Biochemist: The target is a DUF433 domain-containing protein from Rhodocyclales: MSAQLLFLDGNISIDPEICNGKPTLRGKRIAVQTILEYLAAGDSEADILEQYPSLNSEDIRACLACAARLMDGKYELARVA

The starting antibody Fv, numbered sequentially along each chain, is: VH: EVQLQQSGPELVKPGASVKISCKTSGYTFTDDEDYWVKQSLGKSLEWIGGNYHEADKITYKQFFKGKATLTVDKSSSTAYMELRSLTSEDSAVYYCARWEDYDYKALEFWGQGTSVTVSS VL: DIVMTQSQKFMSTSVGDRVSVTCKSSQNRPNLVAWYQQKPGQSPKALIYSASYRFSGVPDHFTGSGSGTDFTLTISNVQSADLAEYFCQQGYKLPWTFGGGTKLEIK

Backbone model:
Amino acid sequence: MSAQLLFLDGNISIDPEICNGKPTLRGKRIAVQTILEYLAAGDSEADILEQYPSLNSEDIRACLACAARLMDGKYELARVA
Amino acid sequence: EVQLQQSGPELVKPGASVKISCKTSGYTFTDDEDYWVKQSLGKSLEWIGGNYHEADKITYKQFFKGKATLTVDKSSSTAYMELRSLTSEDSAVYYCARWEDYDYKALEFWGQGTSVTVSS
Amino acid sequence: DIVMTQSQKFMSTSVGDRVSVTCKSSQNRPNLVAWYQQKPGQSPKALIYSASYRFSGVPDHFTGSGSGTDFTLTISNVQSADLAEYFCQQGYKLPWTFGGGTKLEIK
Repeated sequence: MSAQLLFLDGNISIDPEICNGKPTLRGKRIAVQTILEYLAAGDSEADILEQYPSLNSEDIRACLACAARLMDGKYELARVA
Repeated sequence: EVQLQQSGPELVKPGASVKISCKTSGYTFTDDEDYWVKQSLGKSLEWIGGNYHEADKITYKQFFKGKATLTVDKSSSTAYMELRSLTSEDSAVYYCARWEDYDYKALEFWGQGTSVTVSS
Repeated sequence: DIVMTQSQKFMSTSVGDRVSVTCKSSQNRPNLVAWYQQKPGQSPKALIYSASYRFSGVPDHFTGSGSGTDFTLTISNVQSADLAEYFCQQGYKLPWTFGGGTKLEIK
């Protein structure tokens, strides 16, 4: 049984076998981080959809919602090994 | 193991057309996208276009619009590229290629290449 | 279009040496840069994705590094089998573009 964690009504998944276990858009092997990096570089939604034709506007919004939800958590300093 | 098998070499006259096939066998996680690359003798690699089967989208580098036509036969797992109105500048090795993961954006699987020679 | 520039067209080295093949992007964008090896008469073989990650089965004497606009493929302990041409490629924005290639010669 594959270990998989789902977020945002199942639109975001974490699977150790996919993209090194990074959060991904479910059913598509693309990390949420990648989409957020395009946005941070100033690319529009249209630019991103051109690079990733299998995505739609809802997928991009899901990536933003994922980040917003993670930012709503508590964070503590930890020693990096 | 993924293998991409291309059709054999083509020797053709200017003005003719050729249709190159690329048959995929083996397991892939992303079997709905095919890419094509041109390599002229002594030159670098040049991306021609991609066929995104599930999205019903085909993209071309601007220079290749009108020169290349990408199609696919899903029942035989075979992609095609037709090159029309050939000139000597179209003489090259043509590759089909695929990747496994969108995050890689790197062509992991390559066909053996199809040499197209256009001579008068 | 993003231009990928490999300023060294030819490099000559000896078995056991360390060489670095460089590639410069015309734009400072995310690190979706790949490296390929092409031996004479063969199709390209993918070595590196995302600037620094090796594909499965690629020897660990190939190392990718760099970010922003400057990317490097380092071949440590060069072997005679490393005689090939090396290409970088950006996958960040269509059209995908390749560097002009660097031919590695082994003396």

Structural biologist: All structures and outcomes here come from computation, not from experiment.

Biochemist: Is VH Y52M predicted to improve or worsen binding?

Structural biologist: Neither; it looks neutral. Methionine rests against target P53 as tyrosine does, so this CDR-H2 contact seems not to require a ring. The starting design remains our template.

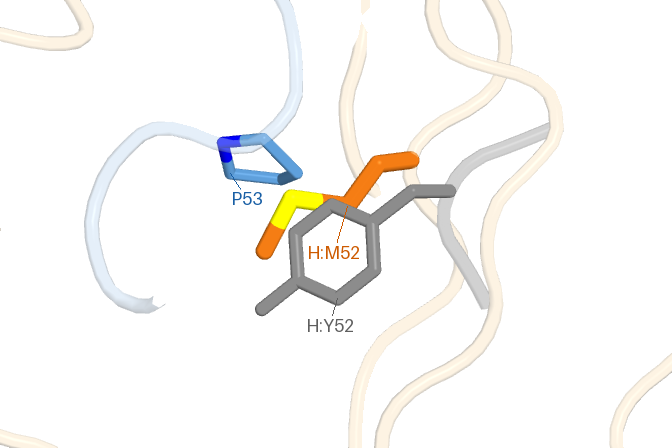
VH Y52M beside target P53, with the old side chain gray, the new one orange and the target blue. Dashes in these pictures mark polar contacts in a single prediction; the text goes by what most predictions agree on, which may be fewer bonds.

Biochemist: Is the expected effect of VH K105R with VL L94F positive, negative, or null?

Structural biologist: Positive, and this becomes the template. In CDR-H3, arginine keeps lysine's contacts with target Y52 and the Q51 backbone, adding packing and another hydrogen bond to Q51. In CDR-L3, phenylalanine keeps a backbone bond to Q51 and also leans on it. Either swap could be responsible.

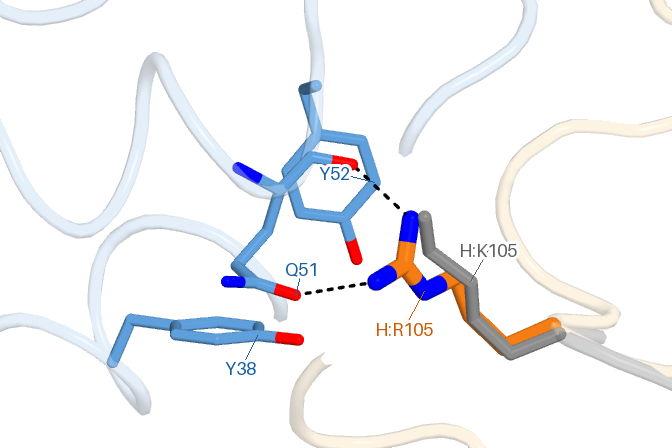
VH K105R with target Y38, Q51 and Y52.

Biochemist: With VL G91D, does the modelled binder hold on any differently?

Structural biologist: Yes, it loses hold. Both residues only graze target Y38, while VH contacts with target P53 and S54 disappear. Perhaps CDR-L3 accommodates a charged side chain poorly here.

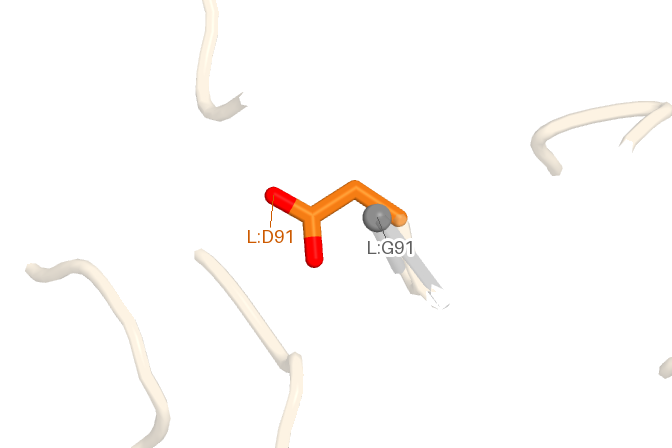
Close-up of VL G91D.

Biochemist: Do VH Y102R and VL F94Y together improve or worsen predicted binding?

Structural biologist: Neither. Arginine keeps tyrosine's contact with target I30 but drops those with R29 and S54, while VL Y94 adds a hydrogen bond to the target's Q51 backbone. These may offset each other. The template stays.

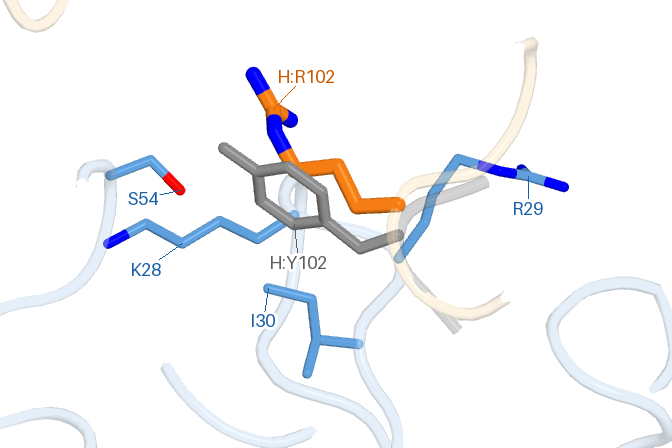
VH Y102R with target K28, R29, I30 and S54.

Biochemist: What is the computed effect of VL P30L?

Structural biologist: Null. This CDR-L1 position trades target A41 for Y38 while still touching E37, apparently an even exchange, so proline stays.

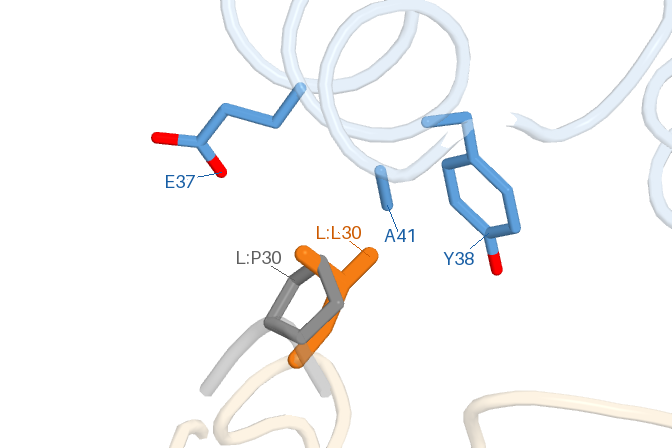
VL P30L with target E37, Y38 and A41.

Biochemist: If we swap in VH E100D and R105G, does the predicted grip change?

Structural biologist: Yes, it loosens. Aspartate forms a salt bridge with target R29, which glutamate only brushes, but glycine gives up arginine's hold on target Q51 and Y52. That loss is the likelier cause.

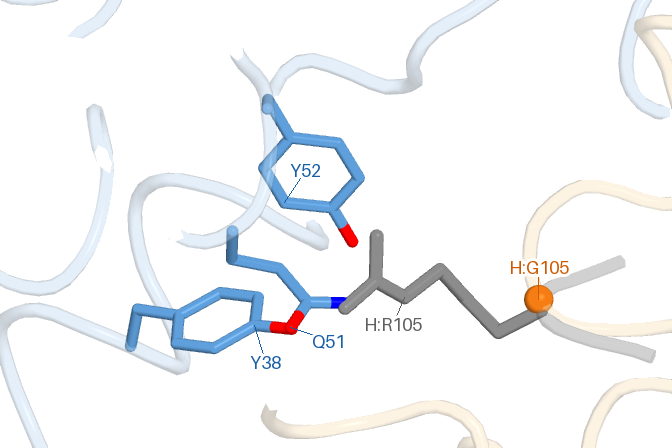
VH R105G with target Y38, Q51 and Y52.

Biochemist: Is VH E100D with VL F94K expected to help or hurt?

Structural biologist: Neither, so the template stands. This time aspartate makes no lasting contact, suggesting its salt bridge is unreliable. Lysine loses the packing on target Q51 but keeps the backbone bond, which needs no particular side chain.

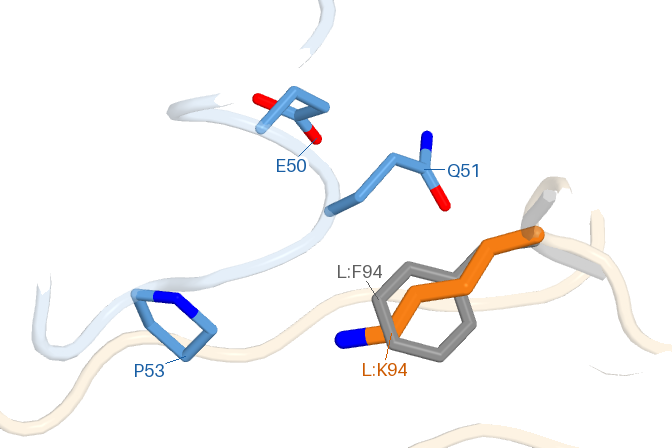
VL F94K with target E50, Q51 and P53.

Biochemist: Is VH R105H positive, negative, or null for predicted affinity?

Structural biologist: Negative. Histidine touches and hydrogen-bonds to target Y52 but lets go of Q51, probably because it lacks arginine's reach.

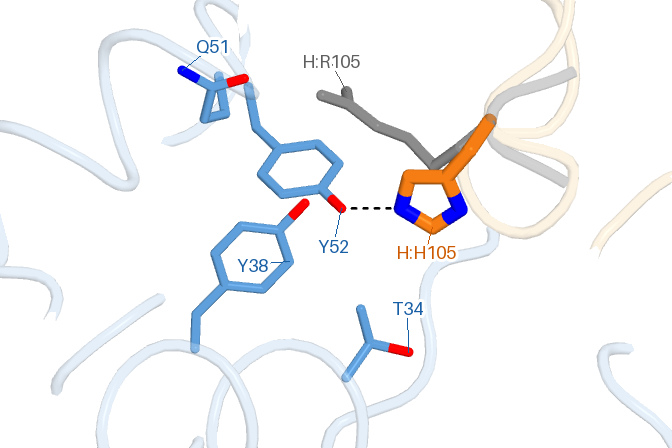
VH R105H with target T34, Y38, Q51 and Y52.

Biochemist: Does the candidate with VL L32S and F94L hold on differently in the model?

Structural biologist: Yes, far more weakly. Serine abandons leucine's packing on target Y38, and VH R105 loses part of its hold on target Q51. VL L94 still contacts Q51 as phenylalanine does, so I suspect the serine, though the pair isn't separated.

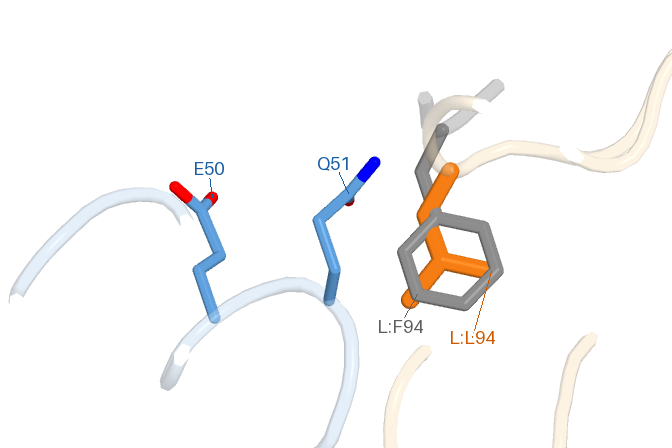
VL F94L with target E50 and Q51.

Biochemist: Does VH Y102G improve or worsen computed binding?

Structural biologist: It improves it, giving a new template. Tyrosine's contacts with target R29, I30 and S54 go, and glycine merely skims C19 and R29. But VH W99 now meets target R29, VH Y104 meets C19, and VL L32 meets T34. Glycine's flexibility may let CDR-H3 settle differently, outweighing those losses and a broken salt bridge between VL K93 and target D43.

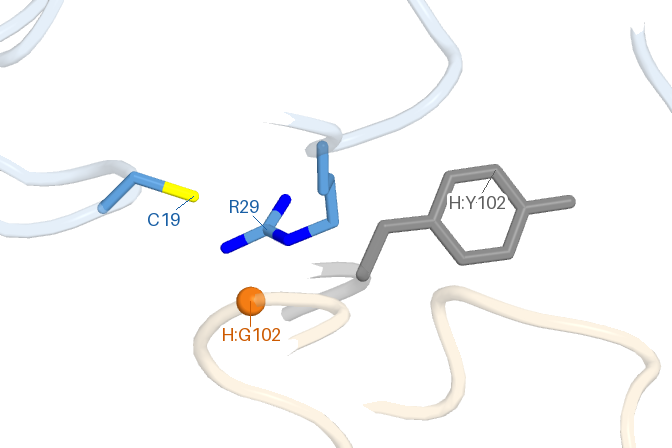
VH Y102G with target C19 and R29, the old binder overlaid on the new pose.

Biochemist: What effect is expected from VL R29T?

Structural biologist: Null. Arginine hardly reaches target A41 and threonine makes no stable contact, so little seems at stake. VL K93 regains its salt bridge without evident benefit, and the template is unchanged.

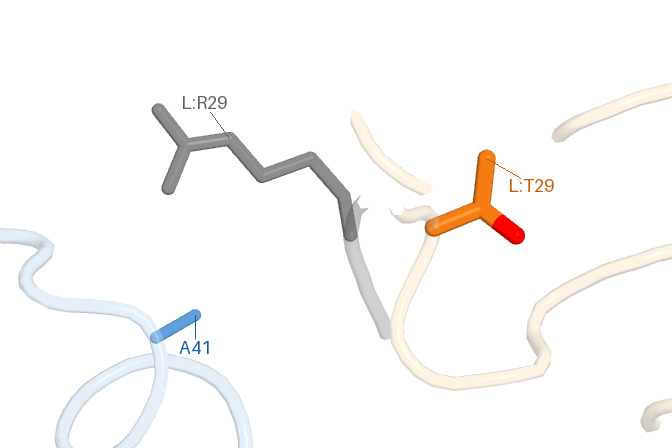
VL R29T with target A41.

Biochemist: With VH Y52H and D103Y, does the predicted hold change?

Structural biologist: Yes, it weakens. Histidine still sits on target P53. Tyrosine lies against target C19 and R29 but forfeits aspartate's backbone bond to R29 and its contact with I30, and VH W99 leaves R29. The added bulk may disturb CDR-H3, though either swap could contribute.

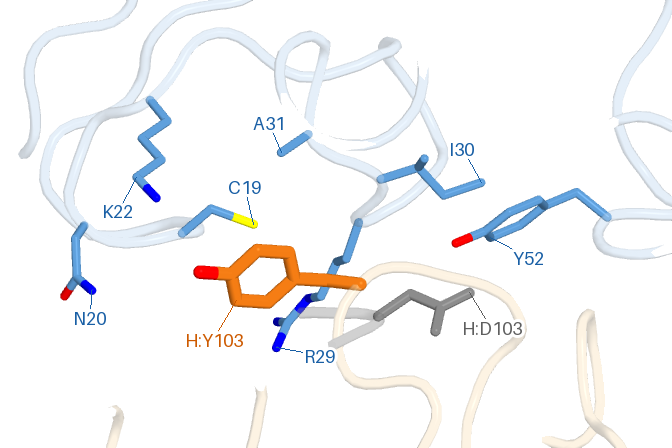
VH D103Y with target C19, N20, K22, R29, I30, A31 and Y52.

Biochemist: Is VH G102A predicted to improve or worsen binding?

Structural biologist: It worsens it. Alanine gains a backbone bond to target R29 and touches I30, yet the contacts that VH W99, VH Y104 and VL L32 gained with glycine all vanish. Even a methyl group seems to disfavor that loop arrangement.

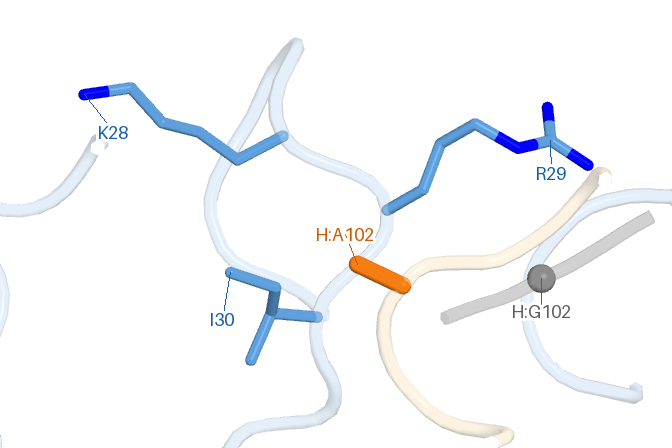
VH G102A with target K28, R29 and I30, the old binder overlaid on the new pose.

Biochemist: How about the computed effect of VL Y49W with G91D?

Structural biologist: Strongly negative. Tryptophan loses the framework tyrosine's hydrogen bond to target N20, aspartate again only grazes Y38, and those same three contacts disappear. VL G91D is unfavorable alone on an earlier template, so tryptophan's share is uncertain.

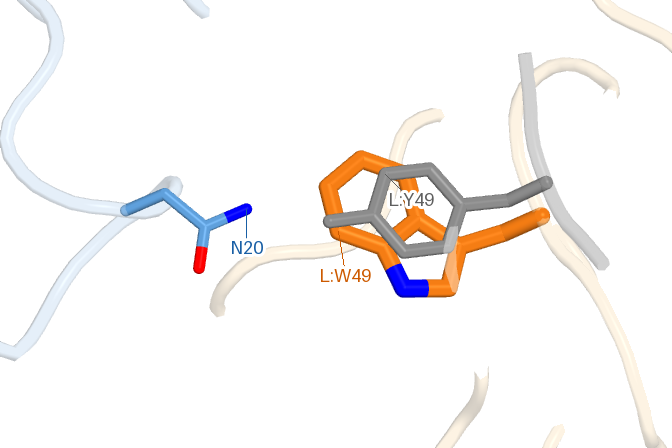
VL Y49W with target N20.

Biochemist: Does VH D101G alter the modelled grip?

Structural biologist: Yes, it slips. Backbone bonds from VH D101 and E100 to target R29 go, as does packing by VH W99 and Y104, despite new bonds from VH D103. A second consecutive glycine may leave the loop too loose.

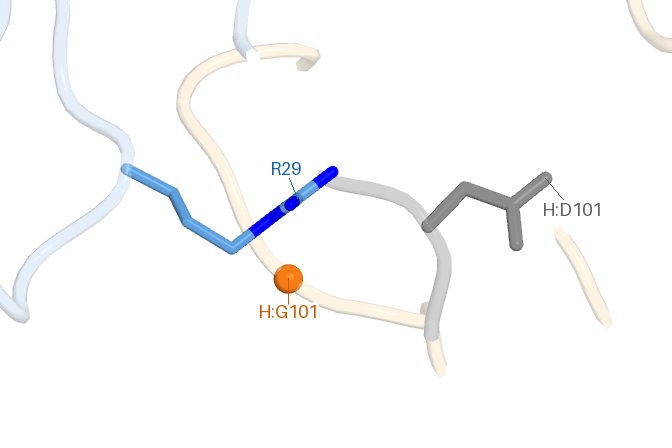
VH D101G with target R29, the old binder overlaid on the new pose.

Biochemist: On this template, is VH R105H expected to help or hurt?

Structural biologist: It hurts. Histidine now reaches both target Q51 and Y52 but lacks arginine's second hydrogen bond to Q51. Packing on target R29 and C19 also lapses, so arginine may help position the whole loop.

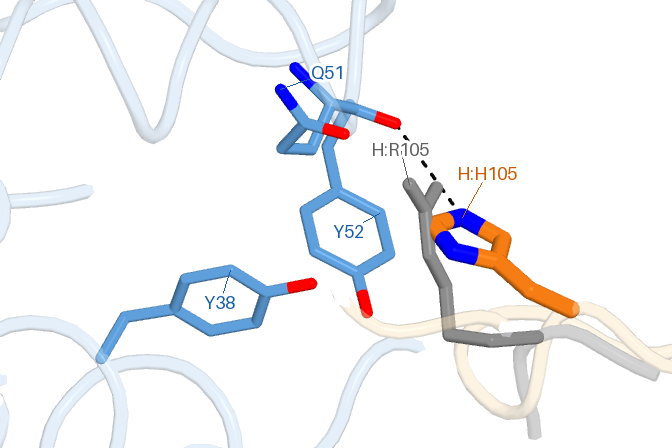
VH R105H with target Y38, Q51 and Y52.

Biochemist: Is the predicted effect of VL L32F positive, negative, or null?

Structural biologist: Negative. Phenylalanine covers target T34 and Y38 just as leucine does, so the contacts don't explain it.

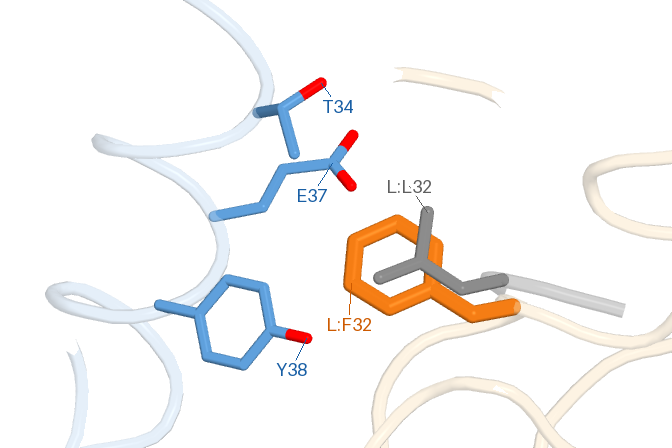
VL L32F with target T34, E37 and Y38.

Biochemist: If we swap in VH R105E and VL F94M, does the modelled binder hold on differently?

Structural biologist: Yes, much less well, and the pose shifts. Methionine preserves phenylalanine's contacts with target Q51, whereas glutamate keeps only Y52. It cannot donate arginine's hydrogen bonds, and its charge may clash with the target's nearby acidic residues, making it the likelier cause.

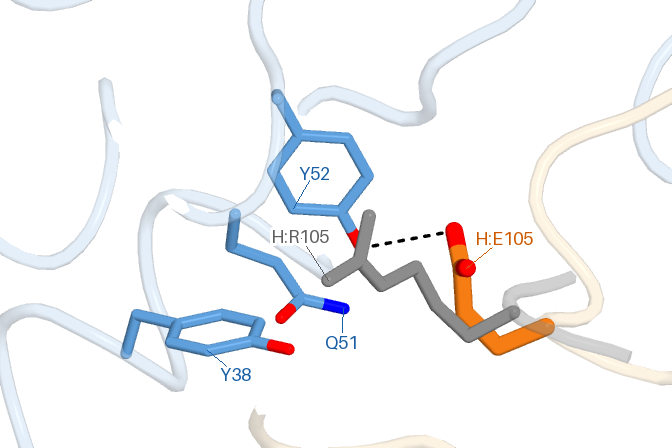
VH R105E with target Y38, Q51 and Y52.

Biochemist: Which candidate comes out best overall?

Structural biologist: The one carrying VH Y102G, VH K105R and VL L94F. It is predicted to bind far better than the start, with moderate confidence in its interface: VH: EVQLQQSGPELVKPGASVKISCKTSGYTFTDDEDYWVKQSLGKSLEWIGGNYHEADKITYKQFFKGKATLTVDKSSSTAYMELRSLTSEDSAVYYCARWEDGDYRALEFWGQGTSVTVSS VL: DIVMTQSQKFMSTSVGDRVSVTCKSSQNRPNLVAWYQQKPGQSPKALIYSASYRFSGVPDHFTGSGSGTDFTLTISNVQSADLAEYFCQQGYKFPWTFGGGTKLEIK

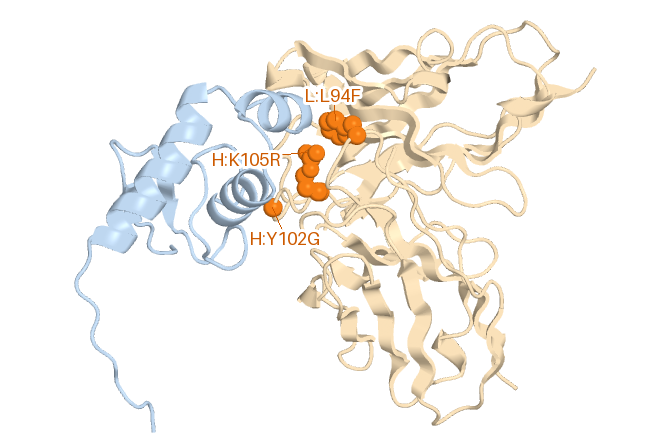
The final complex, with the target pale blue, the binder pale orange and changed side chains as orange spheres.

Biochemist: What does this target want from a binder?

Structural biologist: The predictions favor a long hydrogen-bond donor, arginine, at VH 105 against target Q51 and Y52. They favor glycine at VH 102, flanked by aspartates, apparently letting the CDR-H3 backbone bond to target R29 while VH W99 and Y104 pack on R29 and C19. Leucine at VL 32 suits target T34 and Y38, and keeping VL Y49 and Y92 preserves hydrogen bonds to target N20 and D43. VH 52, VL 29, VL 30 and VL 94 look more tolerant.

The predictions argue against short or acidic residues at VH 105, alanine or tyrosine at VH 102, glycine at VH 101, aspartate at VL 91, and phenylalanine or probably serine at VL 32. An extra salt bridge alone is no sign of better predicted binding.